Reading the interface of a minibinder for a Pseudomonas AAA family ATPase

The surface this binder covers is mostly helical, with nonpolar side chains exposed along a helix and a short stretch of strand nearby. It belongs to an AAA family ATPase from Pseudomonas, and the binder, 85 residues long, meets it mainly with a helix and a strand of its own.

Target sequence: MTTQKPRSCLVHGPAGCGKTTNAQAIARALGLSQILDNWDAGDPVPLLDTLVLTNADNPAWYFKGRVMTFEQAMQFAQQRLAIPTSEAEHHAAAWLGQAGLYRTRFDAVRNCEQSVRPVSADELYDLASKQVLSQLNGGRQRA

Starting binder sequence: SNNSDDETIETTLTRSADGKTSSVKIDITRGDETDTIRIENGRIVTDNPELAEKYSFLAVIAQHILKKLKGYKFKQQTYTFKLKN

Predicted complex (target, then binder):
């Protein structure tokens, strides 16, 4: 049984607009597993499964697949990664990755988190109350 | 690595000298900017209602912790969340 890979997508914008910083989140939102940064006109054109990043002028002349501006890609990725897919995600106040807590799934994914889980306000309450209770109880002397 | 957009959220729980009243201060620091939400006697005190709405879950958490600490003696307690961006 074969799984078809999605069509590649080219995202273009001026140098320094944030394409590289946000590439992981944009790729995840588009369902693409490969990133080709700094694509120039005349470079090979990957047809499948690739987020192609460029600051080239008129990329649609050279790339016949999906083409988005950086602003369009950001809006799409922020919206797509905010959609809850479970009750736990619906109630997320934060997201836990390997490196720590993130405010949004988008922030976690752009920081290269491979797996994140939603964290509810109740769970944040538990973490905070443990900090406070540990400080209050940890002052006991042992003779 | 450091990220200047990371948010440090420091919550300070204060109890009055007579133990009858409590207050909450929530400081949200991002780089050089700090925004503050205050809760006094269960009421949010702010000049910025958009800020209070955005971070209302933090106020709820702080008030629940104050309720949990009802039998404890303290003048001031602080806890911190760090949110990466």
């Amino acid at each position: 049984m074969t799984t078809q890979k999605p069509r590649s997508c080219l995202v273009h914008g001026p140098a320094g607009c944030g394409k590289t910083t946000n590439a992981q989140a944009i790729a995840r939102a588009l369902g693409l597993s490969q990133i080709l940064d700094n694509w120039d006109a005349g470079d090979p054109v990957p047809l499948l499964d690739t987020l192609v990043l460029t600051n080239a002028d008129n990329p649609a002349w050279y790339f016949k697949g999906r083409v988005m501006t950086f602003e369009q890609a950001m809006q799409f990725a922020q919206q797509r990664l905010a959609i809850p897919t479970s009750e736990a995600e619906h109630h997320a106040a934060a997201w836990l990755g390997q490196a720590g807590l993130y405010r949004t799934r988008f922030d976690a994914v752009r920081n290269c988190e491979q797996s994140v889980r939603p964290v509810s306000a109740d769970e944040l309450y538990d973490l905070a109350s443990k900090q406070v209770l540990s400080q209050l109880n940890g002052g006991r002397q042992r003779a | 690595s450091n990220n200047s957009d990371d948010e440090t959220i420091e919550t300070t729980l204060t109890r009055s000298a007579d133990g009858k009243t409590s207050s909450v201060k929530i400081d949200i620091t991002r780089g050089d900017e700090t925004d503050t939400i205050r809760i006094e006697n269960g009421r949010i005190v702010t000049d910025n209602p958009e800020l209070a709405e955005k971070y209302s879950f933090l106020a709820v958490i702080a008030q629940h912790i104050l309720k949990k600490l009802k039998g404890y003696k303290f003048k001031q307690q602080t806890y911190t969340f760090k949110l990466k961006n």

Every structure and binding outcome here is a computed estimate, with no experiment behind it. Mutations always refer to the binder, and each variant is built on, and compared with, the best design so far, which is initially the starting design.

K68, on the binder's helix, rests against the target's S129 and L133. Does K68Y give the target a stronger partner than the starting design?

Prediction: No, a weaker one. The tyrosine keeps the contact with target L133 but loses S129, so a rigid ring may fit here less well than a flexible lysine. The mutation is dropped.

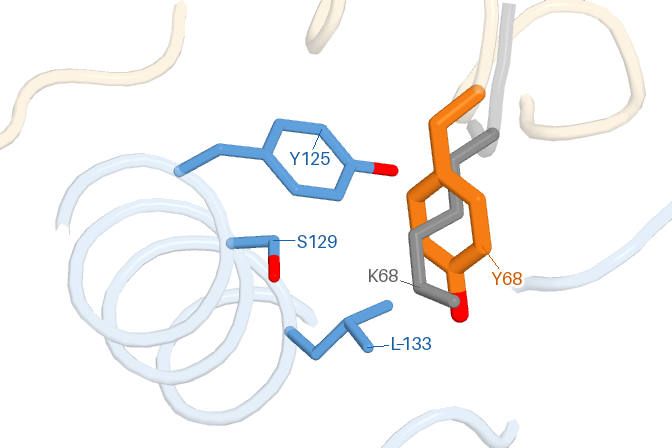
K68Y beside target Y125, S129 and L133, with the old side chain in gray, the new one in orange and target residues in blue. Here and below, any dashes link polar atoms that lie close in one sampled model; the text counts only contacts that most of the models share.

The binder's helix residue K54 lies near the like charge of target R103. Its loop residue K84 touches target A99 and Y102 and makes a backbone hydrogen bond with L101. Is K54R+K84T likely to harm binding?

Prediction: Yes, likely very harmful. The arginine presses its positive side chain against target R103, while the threonine keeps the backbone bond but loses target A99. Either repulsion or lost packing could be responsible, and a new contact between binder F74 and target L136 does not compensate.

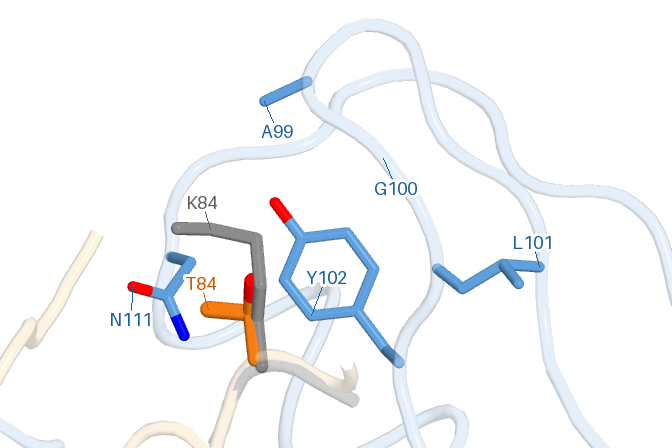
K84T with target A99, G100, L101, Y102 and N111.

F81, on the binder's strand, sits against target L124 and A128. Does F81Q+K84V, which also replaces the lysine beside target A99 and Y102, damage binding?

Prediction: It does; binding suffers badly. The binder can no longer be placed reliably, so there are no new contacts to read. A polar amide plausibly suits that nonpolar patch poorly, though the two mutations cannot be separated.

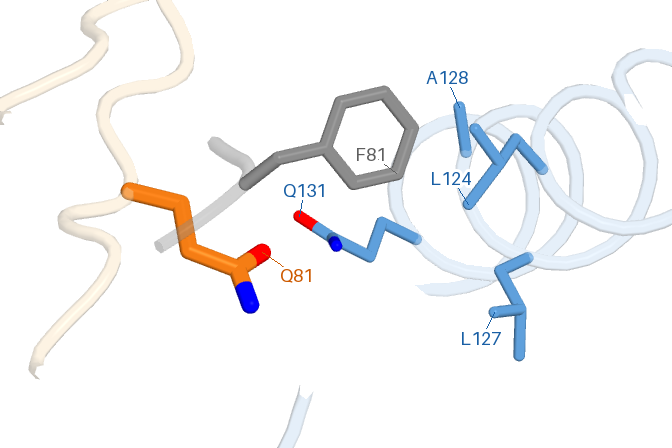
F81Q laid onto the earlier design's pose, near target L124, L127, A128 and Q131.

Further along the binder's strand, L83 touches target L101 and R103. Does the binder bind better with F81W+L83M, which also enlarges the ring facing target L124 and A128?

Prediction: No, far worse. No dependable bound arrangement emerges. Both new side chains are hydrophobic, which suggests a problem of size or shape at one or both positions.

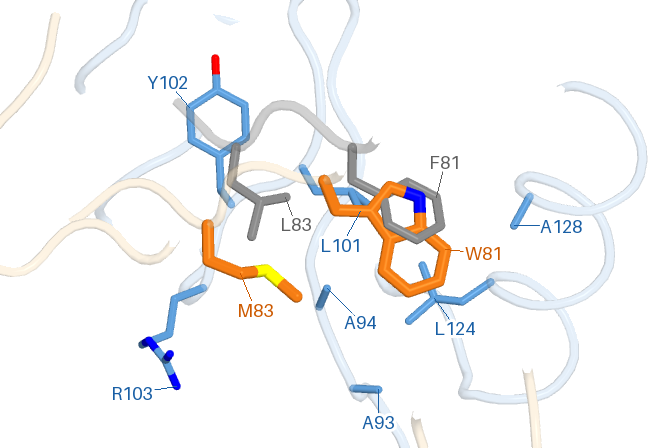
F81W+L83M among target residues including L101, R103, L124 and A128.

The binder's strand residue Y79 lies across target A128, Q131 and V132. How does Y79A look for binding?

Prediction: Very poor; binding deteriorates sharply, and the binder's position becomes uncertain. As a lone mutation, this points directly to position 79, where a methyl group probably cannot cover the helix surface that the ring does.

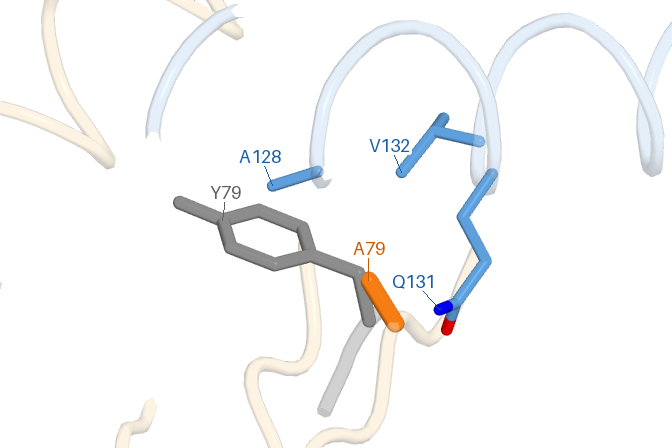
Y79A facing target A128, Q131 and V132.

H64, on the binder's helix, leans on target Y125, while binder K84 meets target A99, L101 and Y102. Is binding preserved, improved or reduced following H64M+K84V?

Prediction: Greatly reduced. Both new residues keep those partners, the valine adds target G100, and binder F81 and K82 gain contacts with target L101. Binder F57 loses target A93, but the contacts do not explain so large a drop.

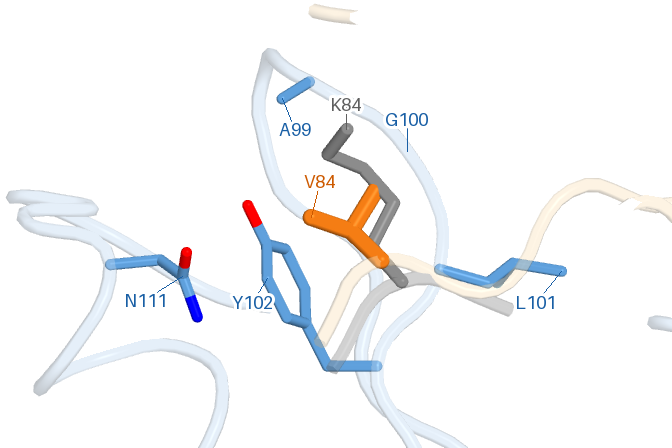
K84V with target A99, G100, L101, Y102 and N111.

On the binder's helix, I61 touches target A121, L124 and Y125, and I65 touches target Y125, A128 and S129. Does I61Y+I65S give the target a stronger partner?

Prediction: No, a much weaker one, with no trustworthy model of the complex. The tyrosine may crowd the space between the helices, or the small, polar serine may leave a gap there.

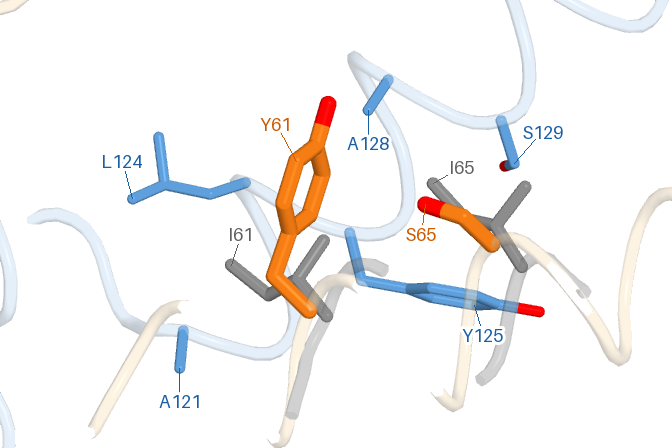
I61Y+I65S laid onto the earlier design's pose, with target A121, L124, Y125, A128 and S129.

Is F81L, which removes the binder's aromatic ring from beside target L124 and A128, likely to harm binding?

Prediction: No, likely neutral. The leucine only grazes target L101 and L124, so the ring appears dispensable when a moderately sized hydrophobic group takes its place. With no clear gain, the binder keeps F81.

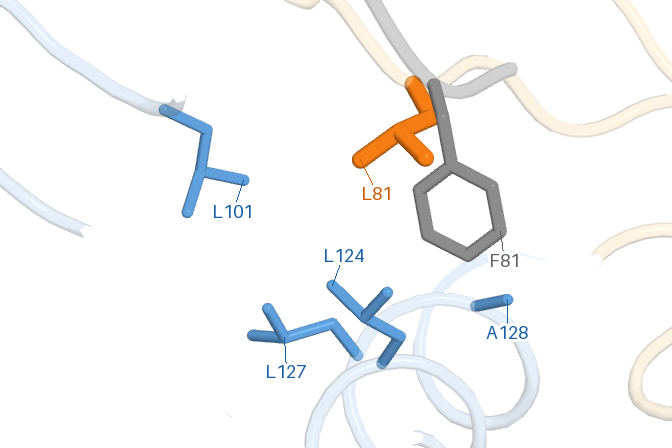
F81L near target L101, L124, L127 and A128.

H64Y+Y79F puts a larger ring on the binder's helix next to target Y125 and takes the hydroxyl off the ring covering target A128, Q131 and V132. Does this damage binding?

Prediction: It doesn't; binding is stable. Both positions keep their partners, suggesting that the hydroxyl is unnecessary. Elsewhere, binder K54 gains contact with target R103, while binder I65 and K68 lose some packing. The starting design remains the best so far.

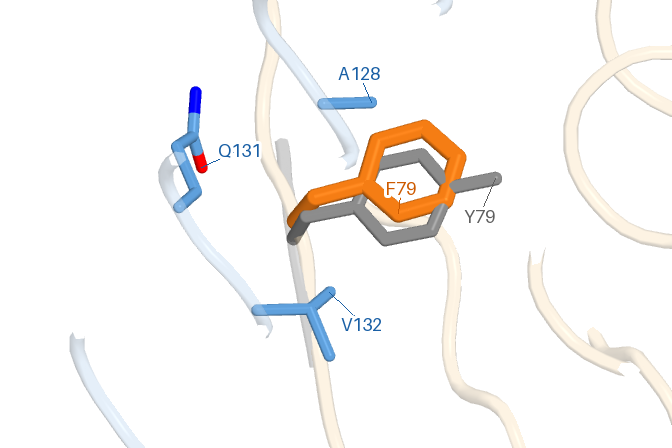
Y79F, from H64Y+Y79F, against target A128, Q131 and V132.

Does the binder bind better with L83Q, which replaces the strand leucine lying against target L101 and R103?

Prediction: No, far worse. The binder finds no convincing position on the target. Glutamine is close to leucine in size, so the likely cause is a polar group where nonpolar packing is needed.

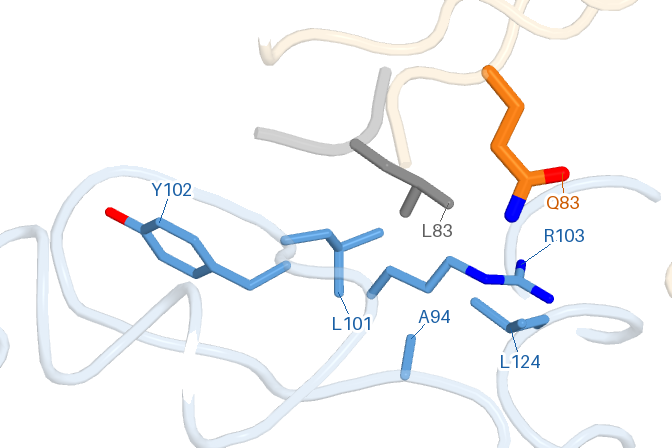
L83Q laid onto the earlier design's pose, with target A94, L101, Y102, R103 and L124.

The binder's K82, on the same strand, only brushes target L101. How does K82M look for binding?

Prediction: Unremarkable, with binding about unchanged. The methionine makes the same marginal contact, so the charge here probably matters little to the target. The lysine stays.

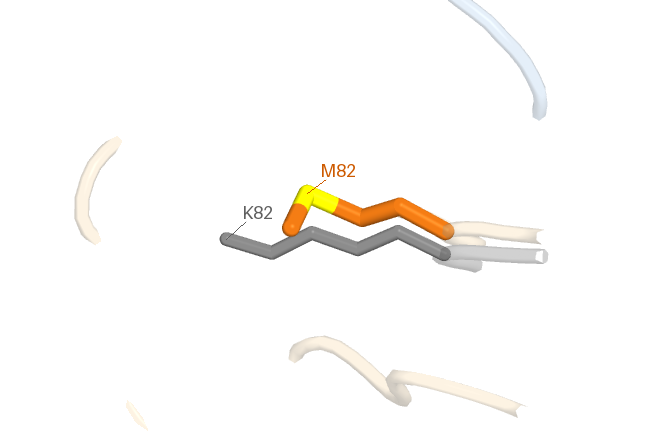
K82M, with no target residue close enough to be drawn.

Binder H64 touches target Y125, and binder Y79 covers target A128, Q131 and V132. Is binding preserved, improved or reduced following H64K+Y79F?

Prediction: Improved. The lysine stays against target Y125 and adds a salt bridge to D122, while the phenylalanine keeps the tyrosine's partners. Binder F81 also reaches target L127, and binder K68 loses target S129. Since Y79F brings no gain when paired with H64Y, the salt bridge is the likely cause. This variant becomes the best design so far, and both mutations carry forward.

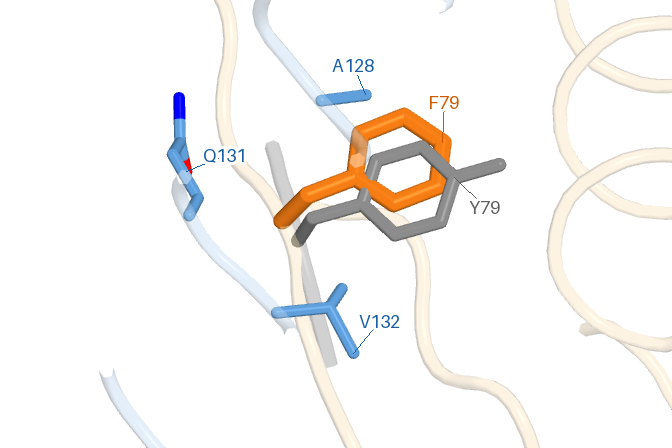
Y79F, from H64K+Y79F, against target A128, Q131 and V132.

K82R keeps the positive charge at the binder strand position that skims target L101. Does it give the target a stronger partner than the best design so far?

Prediction: No, an equivalent one. The arginine hardly reaches the target either, which fits a side chain at the margin of the interface. It is not kept.

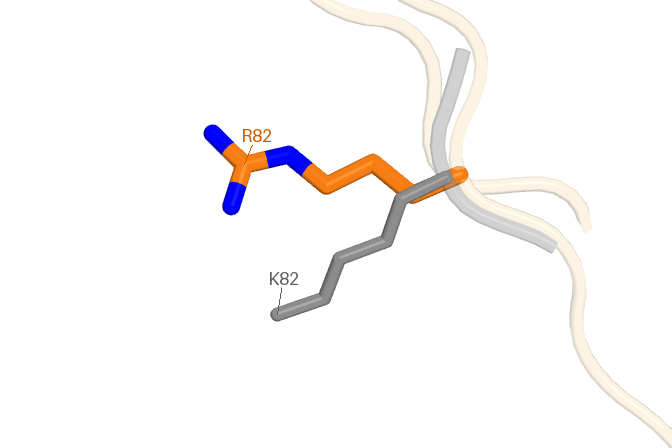
K82R, with no target residue near enough to appear.

S4, in a loop near the binder's N-terminus, makes no consistent contact with the target. Is S4Y likely to harm binding?

Prediction: No, likely beneficial. The tyrosine settles against target T21 and R110 and hydrogen-bonds to N22. Its long, polar-tipped side chain seems to span a gap that serine cannot. Binder K68 regains target S129, and binder F81 loses target L127. S4Y joins the best design so far.

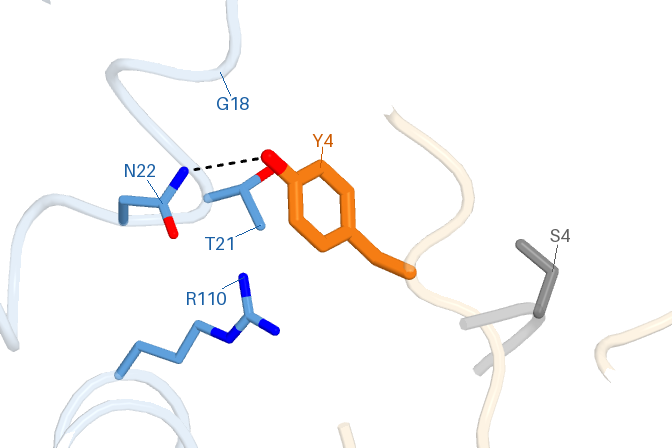
S4Y with the old binder laid onto the new pose, beside target G18, T21, N22 and R110.

Binder K64 now pairs with target D122 and touches Y125, while binder F79 covers target A128, Q131 and V132. Does K64L+F79I damage binding?

Prediction: It does; binding suffers. The leucine keeps target Y125 but cannot form the salt bridge, and the isoleucine misses target Q131. Either loss may contribute, and neither mutation is kept.

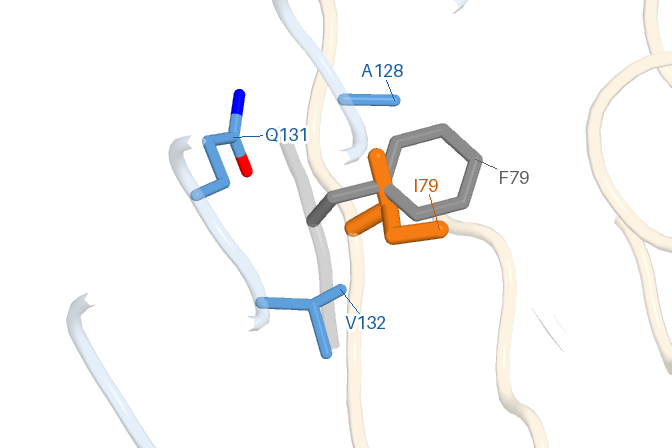
F79I facing target A128, Q131 and V132.

Binder I61 sits against target L124 and Y125, and binder K84 still lies along target A99, L101 and Y102. Does the binder bind better with I61M+K84R?

Prediction: No, far worse. All those contacts persist, and the arginine even adds a hydrogen bond to target Y102, so the contacts leave this result unexplained. The variant is set aside.

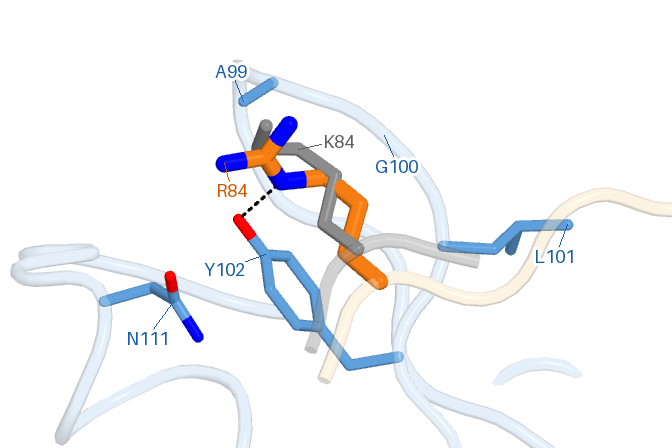
K84R with target A99, G100, L101, Y102 and N111.

The binder's loop residue F74 lightly touches target L136 and Q141. How does F74L+F79N, which also replaces the ring over target A128, Q131 and V132, look for binding?

Prediction: Very poor; binding deteriorates steeply, and the complex cannot be modelled with confidence. Given the result for Y79A, the small, polar asparagine is the likelier cause, although F74L is not tested alone.

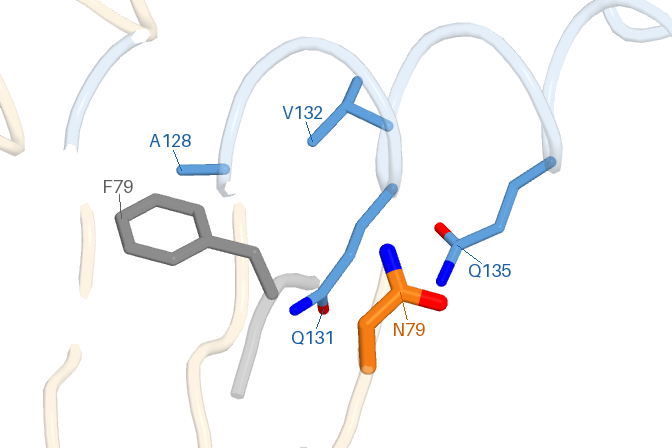
F79N laid onto the earlier design's pose, with target A128, Q131, V132 and Q135.

Y72, in a binder loop, rests on target L133, L136 and R142. Is binding preserved, improved or reduced following Y72D?

Prediction: Preserved. The aspartate has no lasting contact with the target, and binder K68 loses target S129, so these contacts apparently contribute little. The binder keeps Y72.

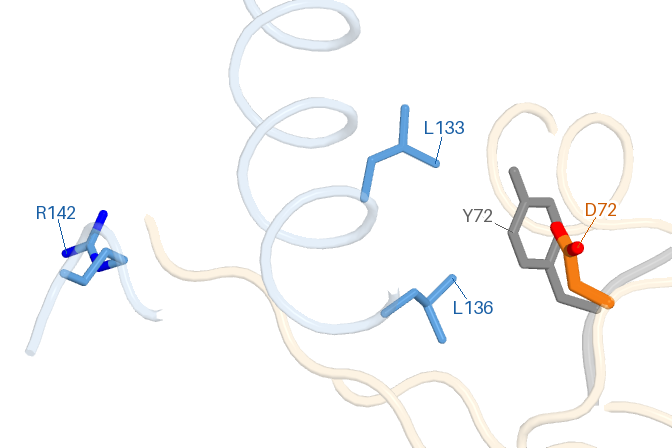
Y72D near target L133, L136 and R142.

The best design overall is the starting binder with S4Y+H64K+Y79F. It is predicted to bind far better than the start, and its interface is modelled with confidence.

Final binder sequence: SNNYDDETIETTLTRSADGKTSSVKIDITRGDETDTIRIENGRIVTDNPELAEKYSFLAVIAQKILKKLKGYKFKQQTFTFKLKN

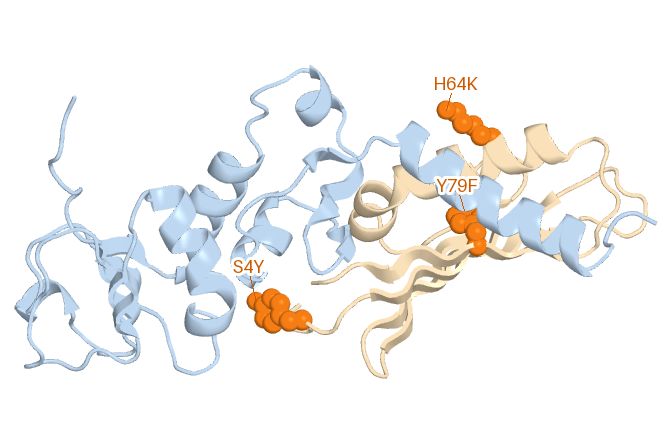
The whole final complex, with the target in pale blue, the binder in pale orange and the side chains of S4Y+H64K+Y79F as orange spheres.

The predictions favor a binder that covers the target helix from L124 to L136 with well-fitted hydrophobic side chains. On the binder, that means an aromatic ring at 79, phenylalanine or leucine at 81, and probably the isoleucines at 61 and 65. Against the target's strand, they favor leucine at binder position 83 and keeping K84, although its replacements are only tested alongside other mutations. Around this core, they favor a lysine at 64 to pair with target D122 and a tyrosine at 4 to reach target T21, N22 and R110.

Binder positions 72 and 82 tolerate the changes tried. The predictions argue against small side chains at 79, a polar one at 83 and, less certainly, added bulk or polarity at 61, 65 and 81.